# Nanobody mutations at the surface of a Pedobacter DNA-binding protein

The surface covered by this nanobody (VHH) comprised the N-terminus of a Pedobacter DNA-binding protein, its first helix, the following loop and nearby helical stretches. It mixed nonpolar side chains with exposed backbone groups and lysines.

Target sequence: MTKLGEYLAKRSVSKATLAKKTGITKQRLNDLTLKDNARPMGFELYLIALAIEAEVVEMNKFLYGHLKLKEEMEG

Starting nanobody sequence: QVQLVQSGGGLVQAGGSLRLSCAASVRISDFFVMGWYRQAPGKQRELVADIFSSGFTKYADSGKGRFTISRDNAKNTVYLQMNRLKPEDTAVYYCHASREWDSDDPAWGQGTQVTVSS

Computed backbone of the complex, before any changes:
Amino acid sequence: MTKLGEYLAKRSVSKATLAKKTGITKQRLNDLTLKDNARPMGFELYLIALAIEAEVVEMNKFLYGHLKLKEEMEG
Amino acid sequence: QVQLVQSGGGLVQAGGSLRLSCAASVRISDFFVMGWYRQAPGKQRELVADIFSSGFTKYADSGKGRFTISRDNAKNTVYLQMNRLKPEDTAVYYCHASREWDSDDPAWGQGTQVTVSS
């Protein structure tokens, strides 16, 4: 499962309700929650956050907080 | 085709314990979720516990603190340990599994009767 899948499952989010509120199809939501290579669009993540009343920053940190900025090498 | 074969269950006195097992015909690491529902006569099937592929677990309030869901990936089996059983826990327990979040059509096991006598 993807980090988005874990996030939605932890919050007991209904797939049918989320699809209705966001306009994202159930099939697309399945891909986003199952496939690591599904590459969610920024607007999809924003709509999901609105629909489940999550803070955008908190959700983004859960999904991507493992990432680091590329360190500058001494030049 | 996913097949789920349940074992365990039976008759137990109130306060007793049972462990339910659910063996899958495929690797359980391939599922998004596996878990247990139960259905008492004349009632709707209700969630008991779920375990997700990440290891995250969810429990219905009715069994919280008394029931523990776990898995053994090597045996392709999910377990429900039920402690401090009450007559209200009497139901048919169904294992389920799905490859997708909040599926409309999960795989179901055959059901196992749990009867708790007072």

All structures and changes in binding described here came from prediction, not from experiment. Residues are numbered sequentially along each chain rather than by an antibody scheme.

At the start, binder F32 in CDR1 and F52, S53 and S54 in CDR2 gathered around target M1, while binder F56 and K58 reached target K10 and S12. In CDR3, W101 lay among target residues including L8, V13 and T33, and the acidic E100, D102 and D104 met target K15 or K26. Each design was built on, and compared with, the best one so far, called the reference.

## K58S

The K58S design ranked worse than the starting nanobody. Binder K58, in CDR2, had hydrogen-bonded to target S12, and serine was probably too short to span that gap. The mutant could not be placed reliably on the target, and the starting sequence remained the reference.

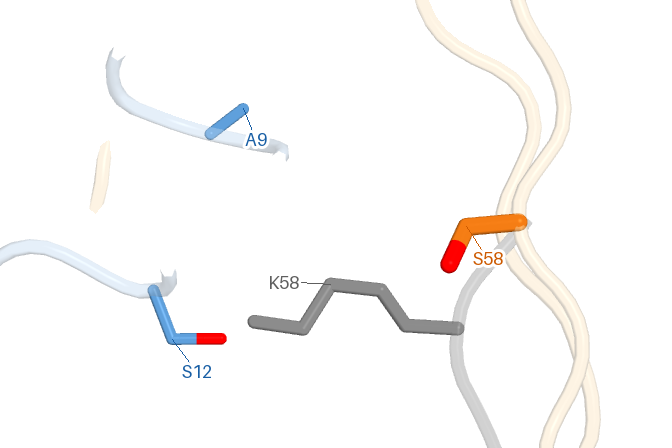
K58S beside target A9 and S12, with the old side chain in gray, the new one in orange and target residues in blue. In every panel, a dashed line is a polar contact in that particular model; the text counts only contacts that most of the models share.

## S54A, W101L and D102N

Together, S54A, W101L and D102N reduced predicted binding. Binder S54 had rested against target M1, W101 had spread over a broad patch including target L8, L18 and L29, and D102 had hydrogen-bonded to the backbone of target K15. Losing the large indole ring was one plausible cause, but the mutations were not separated and gave no dependable model of the complex.

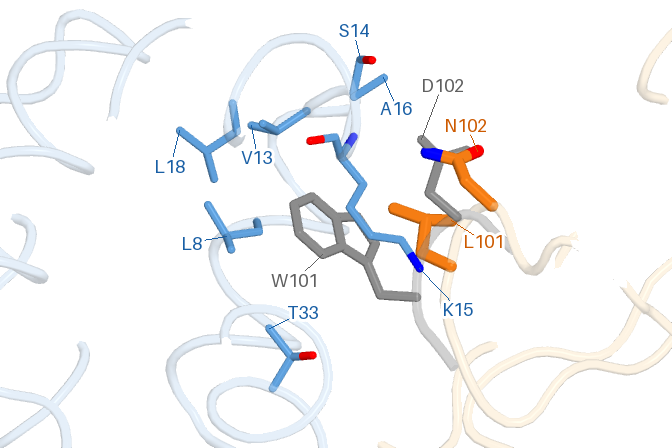
W101L and D102N laid onto the reference pose, near target L8, V13, K15 and T33.

## W101Y

With W101Y, predicted binding improved, and this design became the reference. Tyrosine preserved tryptophan's hydrogen bond to the backbone of target V13, the bond from its own backbone to target K15, and the packing against target L8, V13, K15 and T33. It gave up target S14, L18 and L29, and binder F32 lost touch with target L34.

In exchange, Y101 packed against target A9 and hydrogen-bonded to the backbone of target L8. A ring tipped with a hydroxyl apparently suited this partly nonpolar, partly polar site better than a larger ring with wider reach.

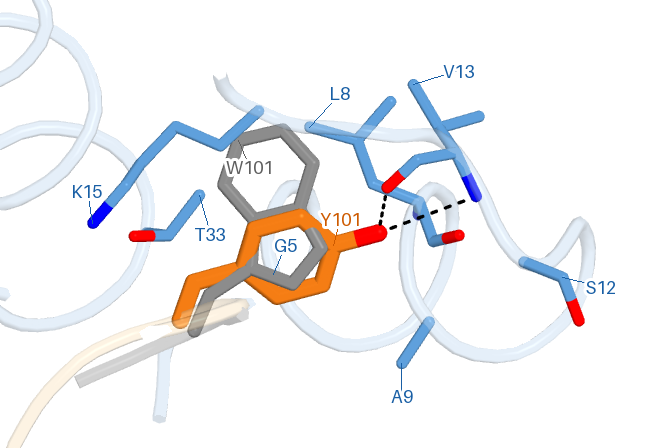
W101Y among target L8, A9, V13, K15 and T33.

## D102H

The single mutation D102H ranked far worse. Aspartate had lain against target K15 and hydrogen-bonded to its backbone, whereas the histidine mutant had no trustworthy placement. A small carboxylate is a good acceptor for a backbone amide and is favored near lysine. The bulkier, mostly neutral histidine probably could not fill that role.

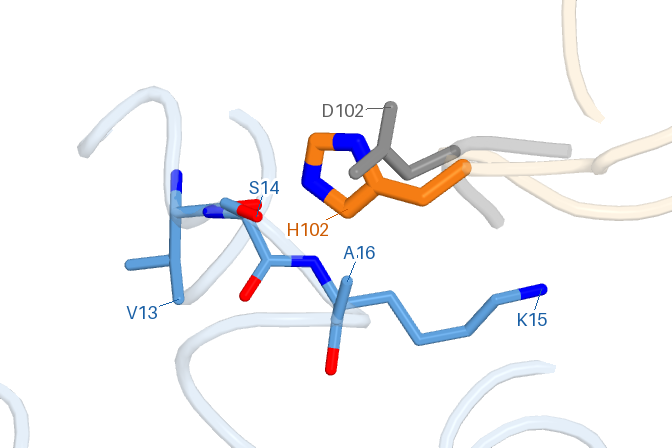
D102H laid onto the reference pose, beside target V13, S14, K15 and A16.

## F32Y, Y101G and D104E

Predicted binding was greatly reduced by F32Y, Y101G and D104E. In the reference, binder F32 touched target M1, G5 and T33, and binder D104 formed a salt bridge with target K26. Glycine removed the whole ring at 101 and probably loosened CDR3. No reliable complex emerged, so the added hydroxyl at 32 and the longer acid at 104 could not be judged separately.

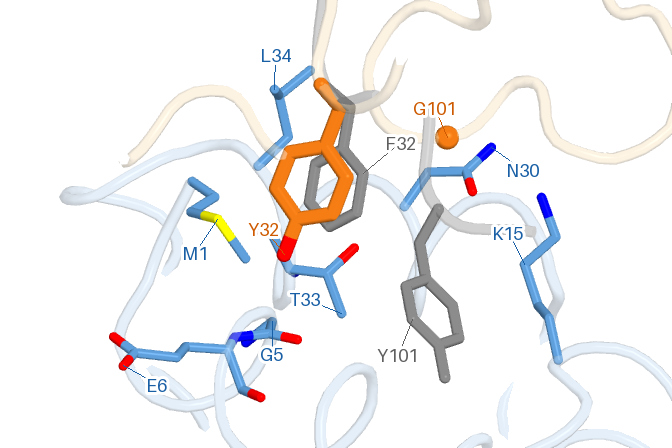
Y101G and F32Y superimposed on the reference pose, with target M1, G5, K15, T33 and L34.

## F56D and D102Q

The design carrying F56D and D102Q ranked far worse, and its binding mode was uncertain. Binder F56 had covered target A9 and K10, an aromatic contact that aspartate could hardly reproduce, despite a charge complementary to lysine. D102Q lengthened and neutralized the side chain that had bonded to the backbone of target K15. Either mutation could have been responsible.

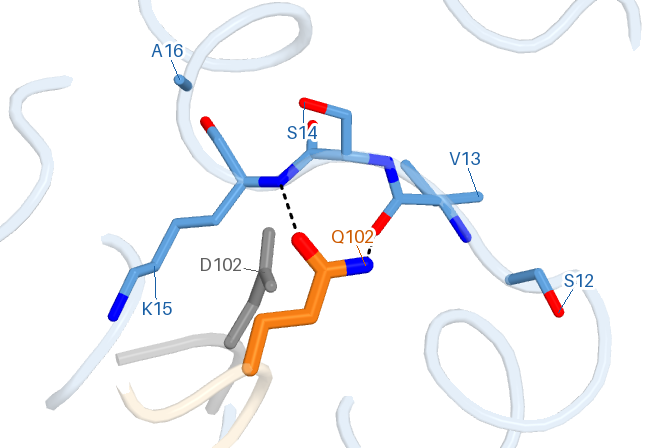
D102Q next to target V13, S14, K15 and A16.

## F32L, R99G and Y101S

Combining F32L, R99G and Y101S sharply reduced predicted binding. The binder lost the ring at 32 that had met target M1 and the ring at 101 that had met target L8 and A9. Serine retained a hydroxyl, but probably could not carry it as far as the target backbone. Binder R99 had only grazed target L34, although glycine there may have made the loop more flexible. The model was too uncertain to distinguish these explanations.

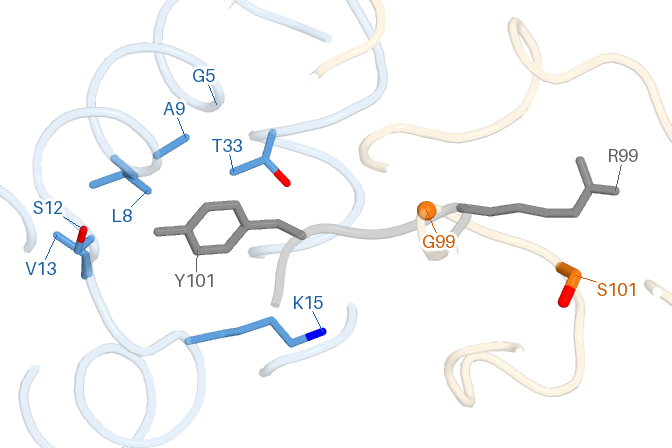
Y101S and R99G laid onto the reference pose, with target L8, A9, V13 and K15.

## Y101L

On its own, Y101L ranked worse. Leucine still packed against target L8 and A9, and its backbone still bonded to target K15. However, it lost the hydrogen bonds to the backbone of target L8 and V13, along with packing against target V13, K15 and T33. Binder F32 meanwhile traded target T33 for A9 and L34. Nonpolar bulk alone seemed to do only part of tyrosine's job.

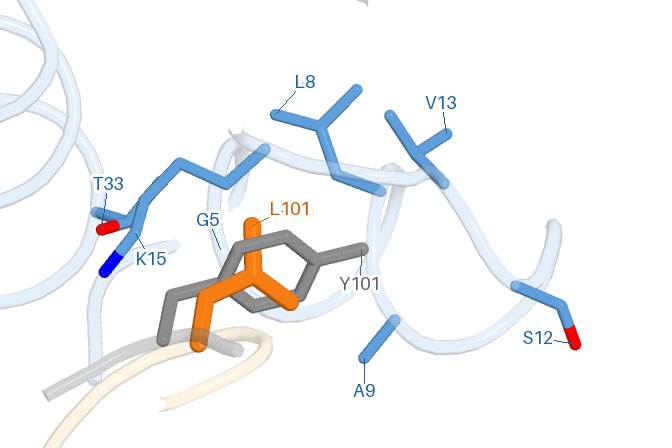
Y101L among target L8, A9, V13, K15 and T33.

## F52Y and R99F

The pair F52Y and R99F improved predicted binding, and both joined Y101 in the new reference. Binder Y52 lay against target M1 and A9 just as phenylalanine had, and F99, like arginine before it, only brushed target L34. These contacts did not explain the gain, and neither mutation could be credited individually.

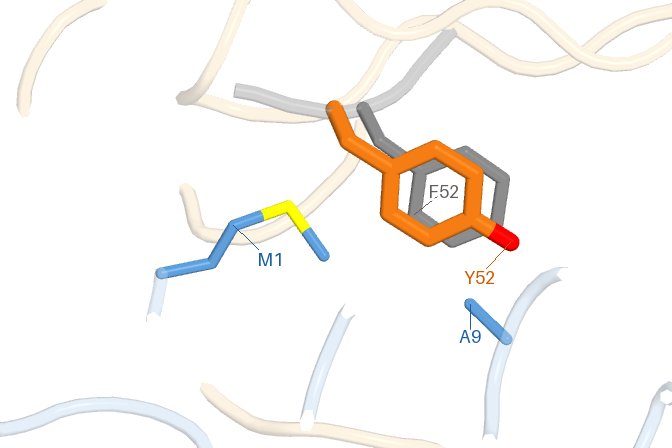
F52Y against target M1 and A9.

## K58F and Y101Q

With K58F and Y101Q, the design ranked far worse. In the reference, binder K58 hydrogen-bonded to target S12 and the backbone of A9, which a phenylalanine side chain cannot do. Glutamine at 101 could form hydrogen bonds in principle, but lacked tyrosine's broad, rigid packing face. Both losses may have mattered, though the mutant's own contacts could not be established.

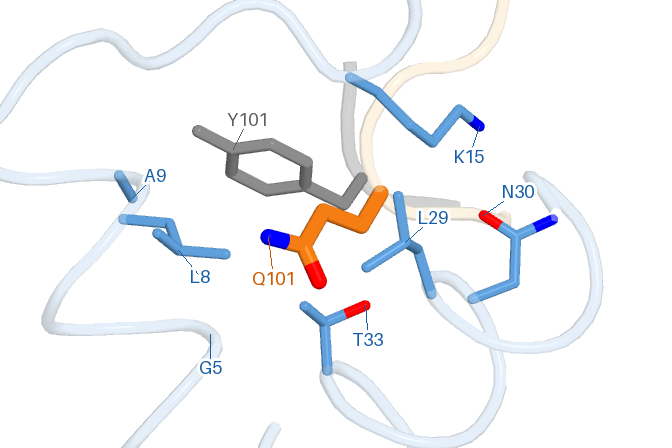
Y101Q superimposed on the reference pose, near target L8, A9, K15 and T33.

## F32L, S53F and E100L

A large reduction in predicted binding followed F32L, S53F and E100L. Binder E100 had formed a salt bridge with target K15 and a hydrogen bond with target N30, while binder S53 had bonded to the backbone of target M1. Their nonpolar replacements could supply none of these bonds, and F32L also removed a ring from target M1 and T33. With no settled pose, the cause remained unassigned.

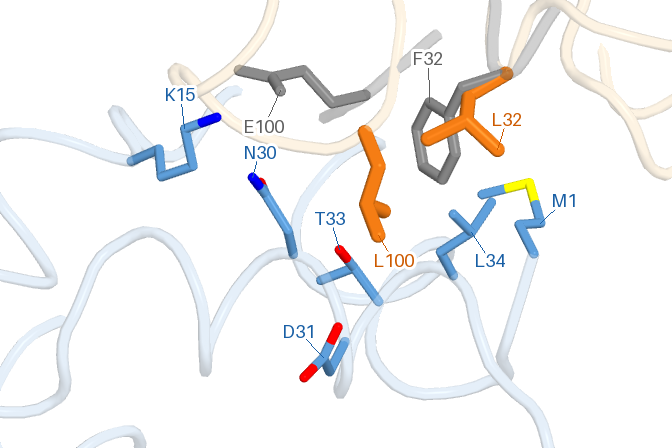
F32L and E100L laid onto the reference pose, with target M1, K15, N30 and T33.

## Y52I

Y52I ranked far worse than the reference and left the binder without a convincing position on the target. Both phenylalanine and tyrosine at 52 had packed against target M1 and A9. This suggested that the site favored a flat aromatic ring, whose shape and reach the shorter, branched isoleucine could not match.

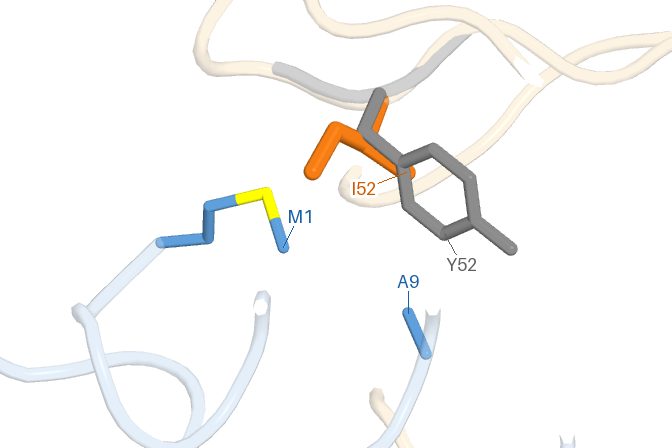
Y52I superimposed on the reference pose, beside target M1 and A9.

## S103E

Predicted binding was reduced by S103E. Binder S103 had been in marginal contact with target K15, and glutamate found no consistent partner on the target, despite the lysines on this surface. The contacts offered little explanation, although another acid between binder D102 and D104 may have strained the loop.

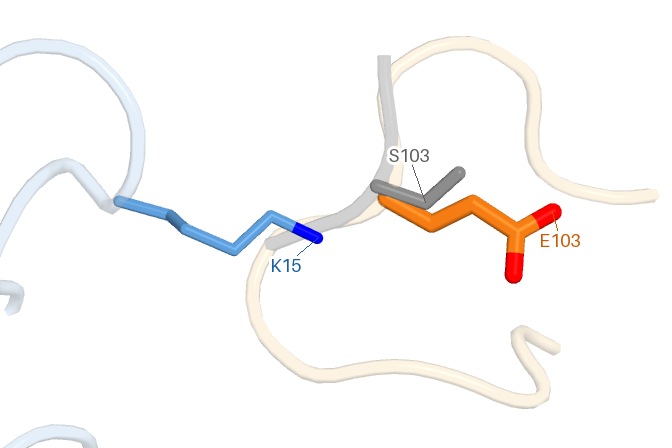
S103E near target K15.

## Y101G and D102V

The Y101G and D102V design ranked far worse. These neighboring binder side chains had together held the target backbone at L8, V13 and K15. Neither glycine nor valine can make side-chain hydrogen bonds, so CDR3 probably lost much of its grip on that stretch, although the resulting model was too doubtful to confirm it.

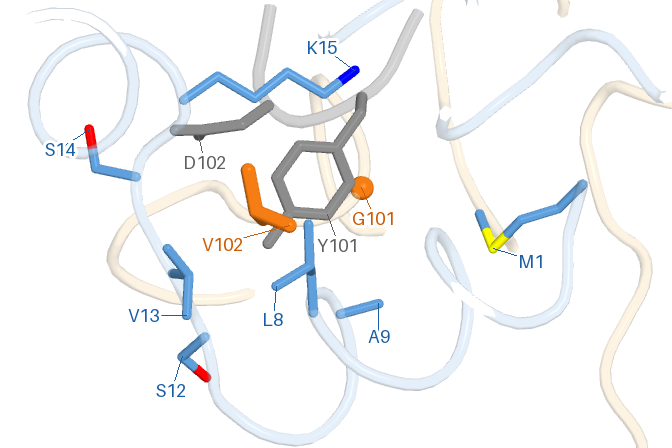
Y101G and D102V with target L8, A9, V13, S14 and K15.

## F32Y, S53Y and F56E

Introducing F32Y, S53Y and F56E strongly reduced predicted binding, and no clear binding mode was found. Binder F32 and S53 had both contacted target M1, so tyrosines at both positions may have crowded the target's N-terminus. Glutamate also replaced the ring that had covered target A9 and K10. As with F56D, an acid at 56 belonged to a lower-ranked design without being isolated as the cause.

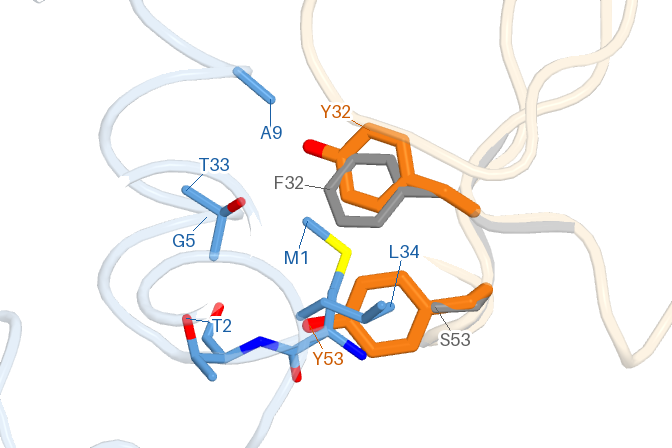
F32Y and S53Y laid onto the reference pose, around target M1, G5, T33 and L34.

## S53I, F56W and S103E

The design with S53I, F56W and S103E ranked better, and all three mutations passed into the reference. Binder I53 exchanged serine's hydrogen bond to the backbone of target M1 for nonpolar contact with target M1 and L34. Binder W56 kept target A9 and K10, extended to target M1 and E6, and hydrogen-bonded to E6, as an indole NH can and a phenyl ring cannot.

Binder E103 only skimmed target K15. Because S103E alone had ranked worse, the gain probably came from one or both CDR2 mutations.

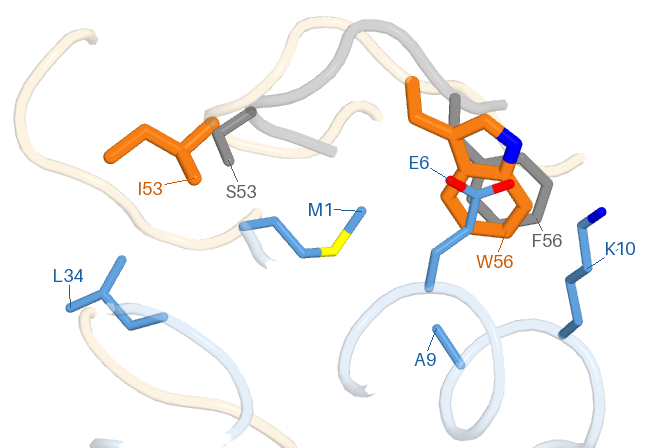
F56W and S53I against target M1, E6, A9, K10 and L34.

## F32Y, Y101M and D102E

F32Y, Y101M and D102E together ranked far worse, with no reliable placement on the target. Binder F32 had packed against target M1, T33 and L34, where a hydroxyl may have been unwelcome. Methionine lacked the ring and hydroxyl that binder Y101 had presented to target L8 and V13. Glutamate at 102 kept the charge but may have overshot the backbone of target K15. Their individual effects were unresolved.

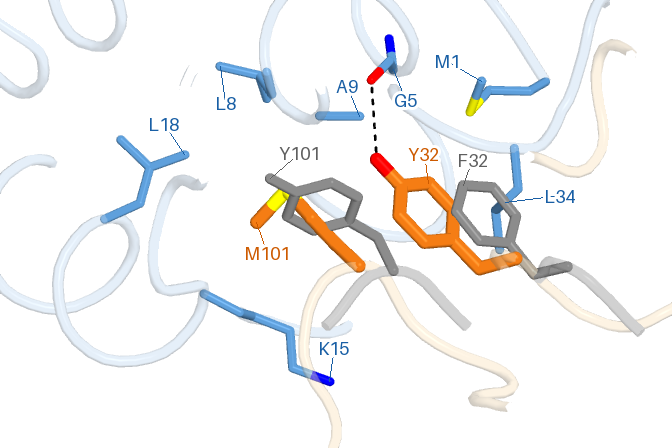
Y101M and F32Y with target M1, L8, A9, K15 and L34.

## The final design

The best design overall carried F52Y, S53I, F56W, R99F, W101Y and S103E. It ranked far better than the starting nanobody, and its interface was predicted with confidence.

Final nanobody sequence: QVQLVQSGGGLVQAGGSLRLSCAASVRISDFFVMGWYRQAPGKQRELVADIYISGWTKYADSGKGRFTISRDNAKNTVYLQMNRLKPEDTAVYYCHASFEYDEDDPAWGQGTQVTVSS

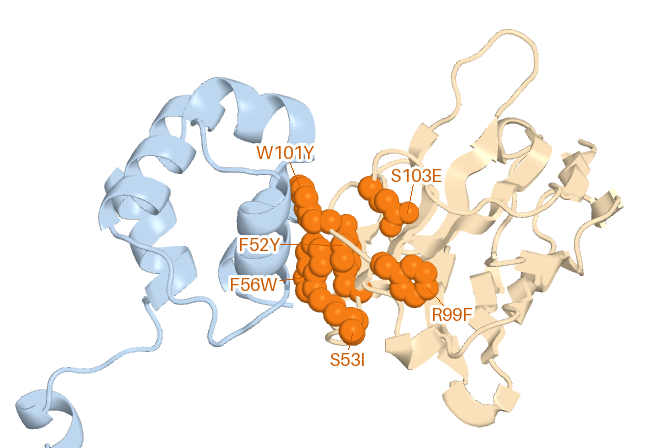
The whole final complex, with the target in pale blue, the binder in pale orange and side chains that differ from the start as orange spheres.

## What the predictions favored on this target

In CDR3, the predictions favored tyrosine at binder position 101, where it combined ring packing with hydrogen bonds to the backbone of target L8 and V13. It outranked both tryptophan and leucine. Beside it, they favored keeping aspartate at 102 against the backbone of target K15. Binder E100 and D104 supplied salt bridges to target K15 and K26, although neither was tested alone.

Around target M1 and the first helix, the favored binder surface was largely aromatic and nonpolar: a ring at 52, isoleucine at 53 together with tryptophan at 56, and the retained F32. At 58, lysine was preferred to serine, probably because a long hydrogen-bond donor could reach target S12. Binder positions 99 and 103 made little direct contact.

The clearest mutations to avoid were those that reduced predicted binding by themselves: Y52I and D102H by a wide margin, and also K58S, Y101L and S103E, even though S103E remained in the final sequence. Acids at 56, rings at 53, replacements for F32 and other nonaromatic residues at 101 appeared only in lower-ranked combinations, so the evidence against them was less direct.